Engineer: The target is a bacterial two-component system response regulator: MLARILIVEDHPDSREILRIQIERLGYGVIEARSGEEAIEKALAQNPDLIIMDLRLPGINGIEATVVLKQSSNTSHIPVIAHSASREENCKAEALKAGMVEFLPKPTPPKVFAEVLQRHLGMSTEGQYRRAGGN

The starting nanobody, numbered sequentially along its chain: QVQLVESGGGLVQAGGSLRLSCAASGSIGSIFAMGWYRQAPGKQRELVATIVANGRINYADSVKGRFTISRDNAKNTVYLQMNSLKPEDTAVYYCRHLMMRGGIVFIYWGQGTQVTVSS

Predicted complex (target, then binder):
Amino acid sequence: MLARILIVEDHPDSREILRIQIERLGYGVIEARSGEEAIEKALAQNPDLIIMDLRLPGINGIEATVVLKQSSNTSHIPVIAHSASREENCKAEALKAGMVEFLPKPTPPKVFAEVLQRHLGMSTEGQYRRAGGN
Amino acid sequence: QVQLVESGGGLVQAGGSLRLSCAASGSIGSIFAMGWYRQAPGKQRELVATIVANGRINYADSVKGRFTISRDNAKNTVYLQMNSLKPEDTAVYYCRHLMMRGGIVFIYWGQGTQVTVSS
């Protein structure tokens, strides 16, 4: 069964590039353009993983993640930060919000593939998340 | 259950002002965020302004300096003061609340109020 990745990115060109990259890795893609849309689609479409830009219109990626982790229907979904920010405080805030990884923009395709596999049940750390997190 | 009711829309000349209100009623849980969105004919719904429970505010670039979001938590009401209105602000304006109830997040939308700015 094809894992489905929710990508959250407000810039249309960047979102299209990310969609193509994730599809080339063999995953289905769900798209969102804001933190609120990310929550909507996580509830409605139950993605296996979320790639969350930290800077979004409306509620930001940190705020969206806090909501997702507080809601019993979505708290099991791993969330990966995807950010152009170099600030260490930004990474610390992302991890505190419950994100499982912090990926800089840009991230090489090999690193992207490895991180996704780690959190989609191909790693020991993600093994029970798929089976028990639902 | 939860109903959001917008008011304050209408027709106004360019350069004018309007104040929108959105009152929430019903089984109100913990409000995480309140906001205003708009949709012009033939366009996708877009953010105008958001206020988060902790007080953080974010505006669309197109409205910064002209629009002000505010809230009255006792009345579960969010406001949008719109100044220096332009014809491109013409849209249906929707309020939206993000609420947590019983450990579950809910997103509620109002029915919308029309704002029309004539040149």

Analyst: All structures and binding effects here are predicted by computation, not measured in a laboratory.

Engineer: Does V52K compromise recognition of the target?

Analyst: Yes, predicted recognition is severely compromised. The binder's Val52, in CDR2, rests against Glu63 on a target helix, and with lysine no reliable bound structure emerges. The opposite charges look inviting, but the long side chain may not fit where compact valine does.

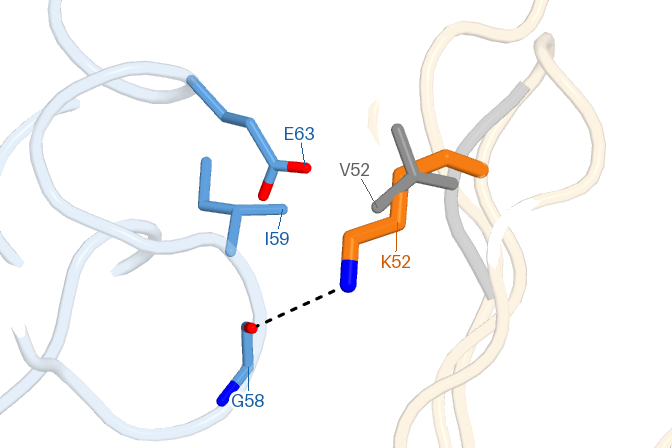
V52K beside target Gly58, Ile59 and Glu63, with the old side chain gray, the new one orange and target residues blue. In every panel, a dashed line is a polar contact in that particular model; only those that persist from model to model count as bonds in the text.

Engineer: Do M100H and G103T, both in CDR3, reduce binding?

Analyst: Yes, they reduce predicted binding. Met100 lies against the target's Gln70 and Ser71, while histidine reaches only Gln70. Thr103 keeps glycine's backbone hydrogen bond to target Ser72 and adds further bonding to it. That evidently isn't enough, though either replacement could be responsible.

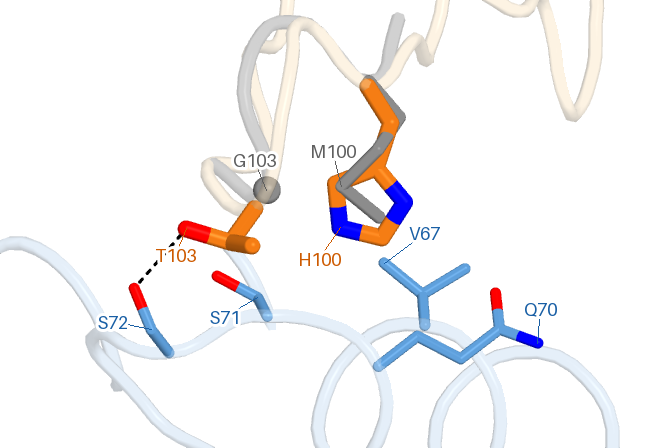
M100H and G103T near target Val67, Gln70, Ser71 and Ser72.

Engineer: Suppose I claim that the N58L design binds better than the template. Do you agree?

Analyst: I disagree; it is predicted to bind far worse, with no dependable placement on the target. The binder's Asn58, in CDR2, hydrogen-bonds to the backbone of the target's Gly58. Leucine is similar in size, but its side chain cannot make that bond, which probably explains the loss.

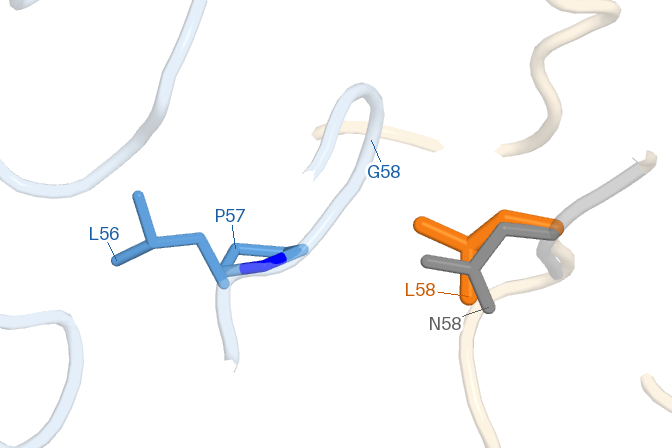
N58L laid onto the template's pose, beside target Leu56, Pro57 and Gly58.

Engineer: What do N54T and N58D in CDR2 do to affinity?

Analyst: Predicted affinity increases, and this design becomes the template. The binder's Asp58 keeps the hydrogen bond to the target's Gly58 backbone and also nestles against that residue. Position 54 makes no lasting contact before or after. The closer fit may help, but the two effects can't be separated.

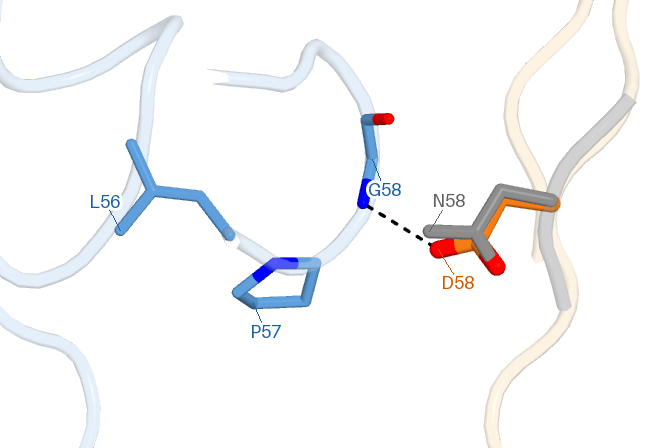
N58D beside target Leu56, Pro57 and Gly58.

Engineer: How would A33I change the interaction?

Analyst: It would weaken it greatly, according to the prediction. The binder's Ala33, in CDR1, touches Ile59 in a target loop, and the isoleucine design has no credible docked arrangement. A larger hydrophobic group might seem a good partner, but there is probably too little room.

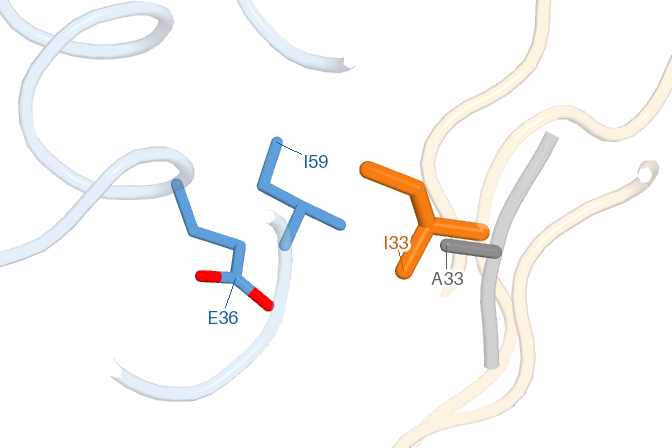
A33I near target Glu36 and Ile59.

Engineer: With R96E in CDR3, would the binder hold on more firmly?

Analyst: No, it is expected to hold about as firmly, so the template stays. Arg96 leans on the target's Glu36 and forms a salt bridge with it, whereas glutamate puts two negative charges close together. The contacts don't explain this tolerance, but the bridge appears dispensable.

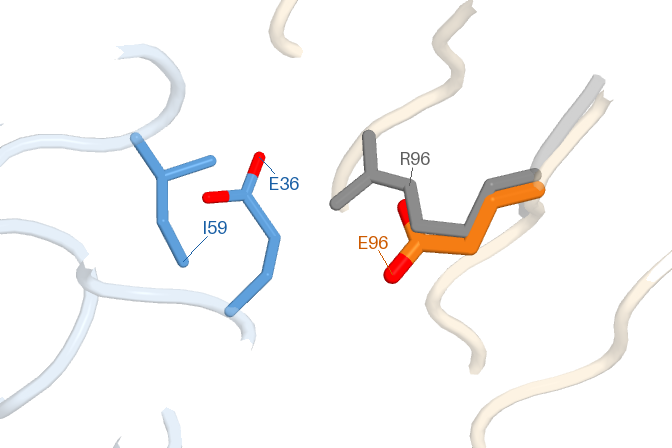
R96E near target Glu36 and Ile59.

Engineer: Do T50H and R96D compromise recognition?

Analyst: Yes, modelled recognition suffers. Thr50, in CDR2, hydrogen-bonds to target Glu36 and touches target Gly58. Histidine keeps both contacts and also presses against Glu36, while Asp96 swaps the salt bridge for a like charge. Since glutamate is tolerated at 96, I suspect histidine's bulk, but the shorter aspartate could behave differently.

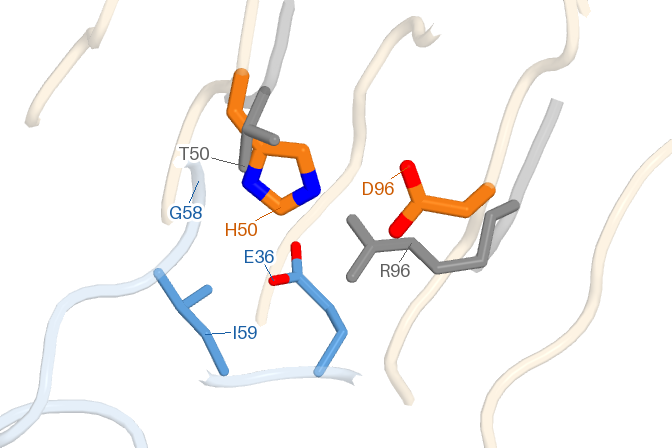
T50H and R96D near target Glu36, Gly58 and Ile59.

Engineer: Does D58H reduce binding?

Analyst: No, computed binding holds, and the template keeps aspartate. Histidine preserves the hydrogen bond and close contact with the target's Gly58, and also meets the neighboring Pro57. This suggests that hydrogen bonding matters more here than negative charge.

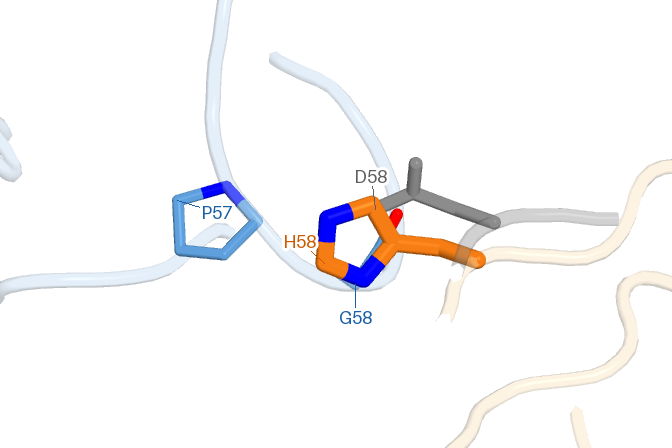
D58H beside target Pro57 and Gly58.

Engineer: Say I claim that D58S with M100V beats the template. Agree or disagree?

Analyst: Disagree; predicted binding is worse. Serine retains both of aspartate's contacts with target Gly58. Valine, shorter than Met100, only grazes target Gln70 and loses Ser71. The lost reach is the visible change, but this pair doesn't establish it as the cause.

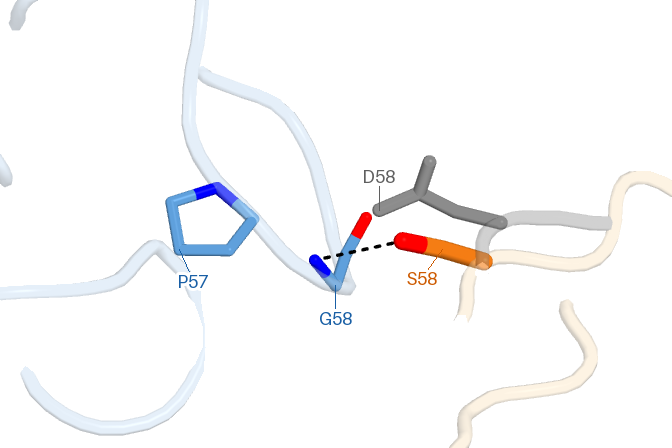
D58S beside target Pro57 and Gly58.

Engineer: How do T50Y and R56Y in CDR2 affect affinity?

Analyst: Predicted affinity falls sharply, and no trustworthy complex emerges. In the template, Thr50 contacts the target's Glu36 and Gly58, while Arg56 hydrogen-bonds to the Gly58 backbone and forms a salt bridge with target Glu63. Tyrosine cannot supply that positive charge, and its ring may crowd position 50. Either problem might suffice.

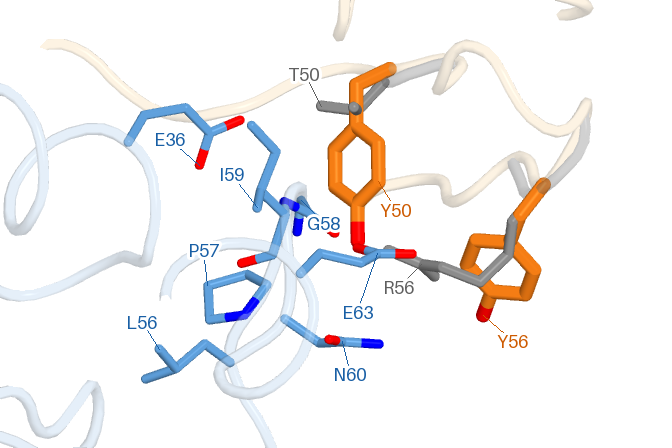
T50Y and R56Y laid onto the template's pose, near target Glu36, Gly58 and Glu63.

Engineer: How would I107F in CDR3 change the interaction?

Analyst: It would strengthen it in the prediction, so this design is the new template. Ile107 sits against Ile39 and Glu40 on a target helix, and phenylalanine extends that contact to Glu36. The broad ring plausibly covers more of the helix, including the nonpolar stems of the glutamates. Nearby, the binder's Arg96 leaves Glu36 for a salt bridge with Glu40, and its Leu98 loses contact with Ile39.

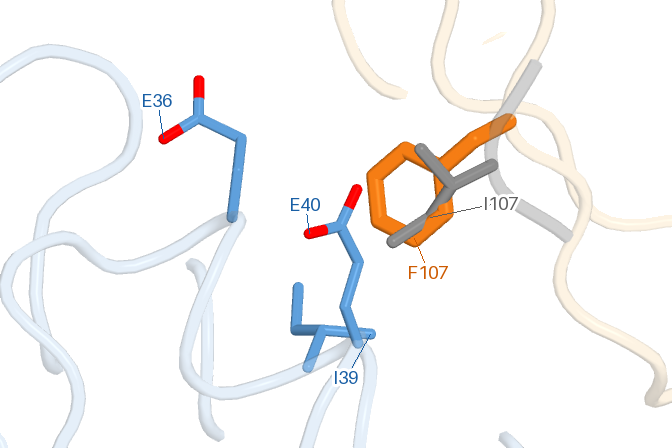
I107F against target Glu36, Ile39 and Glu40.

Engineer: Would M100V and I104S in CDR3 give a firmer hold?

Analyst: No, the modelled hold is about as firm, and neither is kept. Met100 now rests on the target's Val67 and Gln70, which valine merely brushes. Ile104 skims target Ser72 and Asn73, and serine makes no persistent contact. The binder's Val105 gains contact with Val67, perhaps compensating, while its Ala33 loses target Ile59. Methionine therefore doesn't appear essential in this setting.

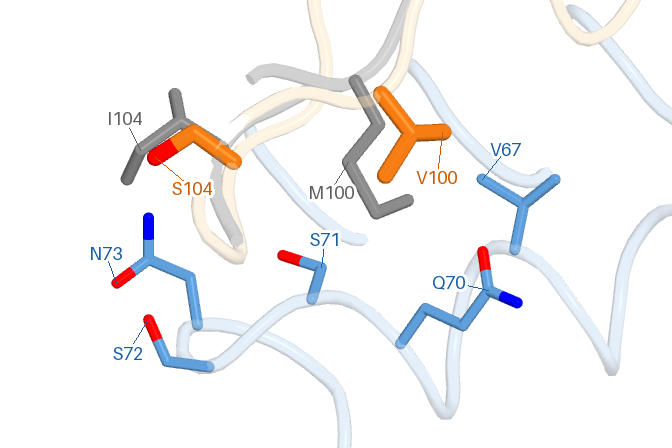
M100V and I104S near target Val67, Gln70, Ser72 and Asn73.

Engineer: Does I28T in CDR1 compromise recognition?

Analyst: No, predicted recognition is essentially unaffected, and the template stands. Neither side chain engages the target consistently, which may be why a polar residue serves as well as a hydrophobic one. The binder's Gly103 gains a backbone hydrogen bond to target Ser72, without evident benefit.

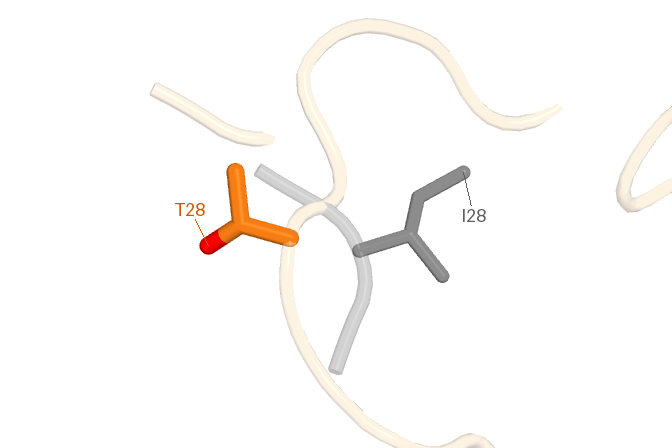
I28T, with no target residue close enough to be drawn.

Engineer: Do S30G and M34V in CDR1 reduce binding?

Analyst: No, they increase predicted binding, and both enter the template. Neither position holds a contact with the target before or after. The binder's Ala33 even loses contact with target Ile59, and its Asp58 stops nestling against target Gly58, though the hydrogen bond survives. The contacts don't account for the gain; either replacement might alter the loop's shape.

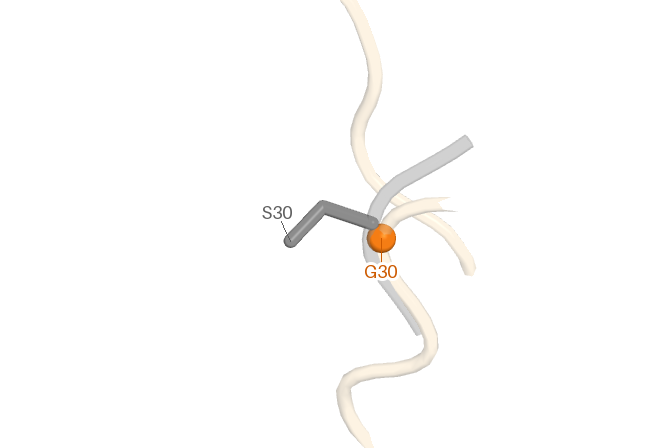
S30G, with no target residue close enough to be drawn.

Engineer: My claim is that D58L with R96K binds better than the template. Do you agree?

Analyst: I disagree; it is expected to bind worse. Lys96 preserves arginine's salt bridge to target Glu40. Leu58 touches target Pro57 but gives up aspartate's hydrogen bond to the Gly58 backbone. That fits the earlier leucine result, although lysine may contribute too.

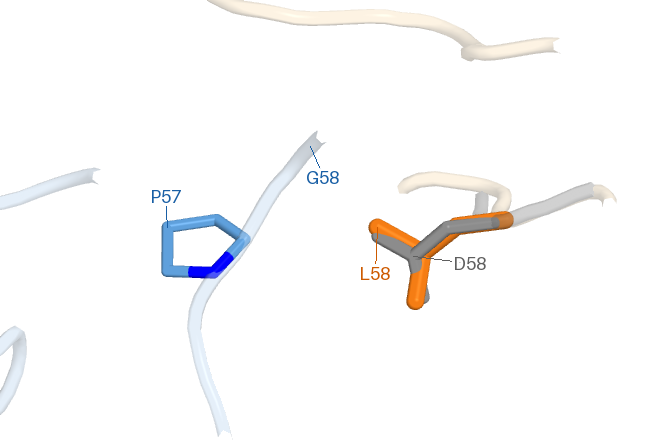
D58L beside target Pro57 and Gly58.

Engineer: Which design is best overall?

Analyst: The one carrying S30G, M34V, N54T, N58D and I107F, which is predicted to bind far better than the starting nanobody: QVQLVESGGGLVQAGGSLRLSCAASGSIGGIFAVGWYRQAPGKQRELVATIVATGRIDYADSVKGRFTISRDNAKNTVYLQMNSLKPEDTAVYYCRHLMMRGGIVFFYWGQGTQVTVSS

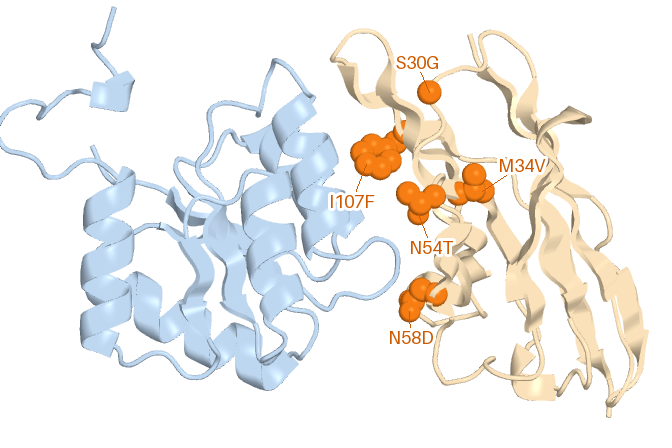
The final complex, with the target pale blue, the binder pale orange and side chains that differ from the start as orange spheres.

Engineer: What does this target want from a binder?

Analyst: The predictions favor an aromatic ring at binder position 107, spanning the target's Glu36, Ile39 and Glu40, with the binder's Val105 against target Leu43. At the target's Gly58 backbone, they favor a hydrogen-bonding side chain at binder position 58, with aspartate and histidine about equal. The binder's Arg56 bonds to that same backbone and pairs with target Glu63, though it is never replaced alone.

The binder's Phe32 and Val52 supply nonpolar surface against the helix bearing Glu63. Its Leu47 and Thr50 meet target Pro57 and Gly58, Met100 rests on target Val67 and Gln70, and Gly103 bonds backbone to backbone with target Ser72. Binder positions 28 and 96 look more forgiving.

The predictions favor keeping binder positions 33, 52 and probably 50 compact, and avoiding leucine at 58. An extra hydrogen bond or a promising opposite charge does not by itself ensure stronger predicted binding.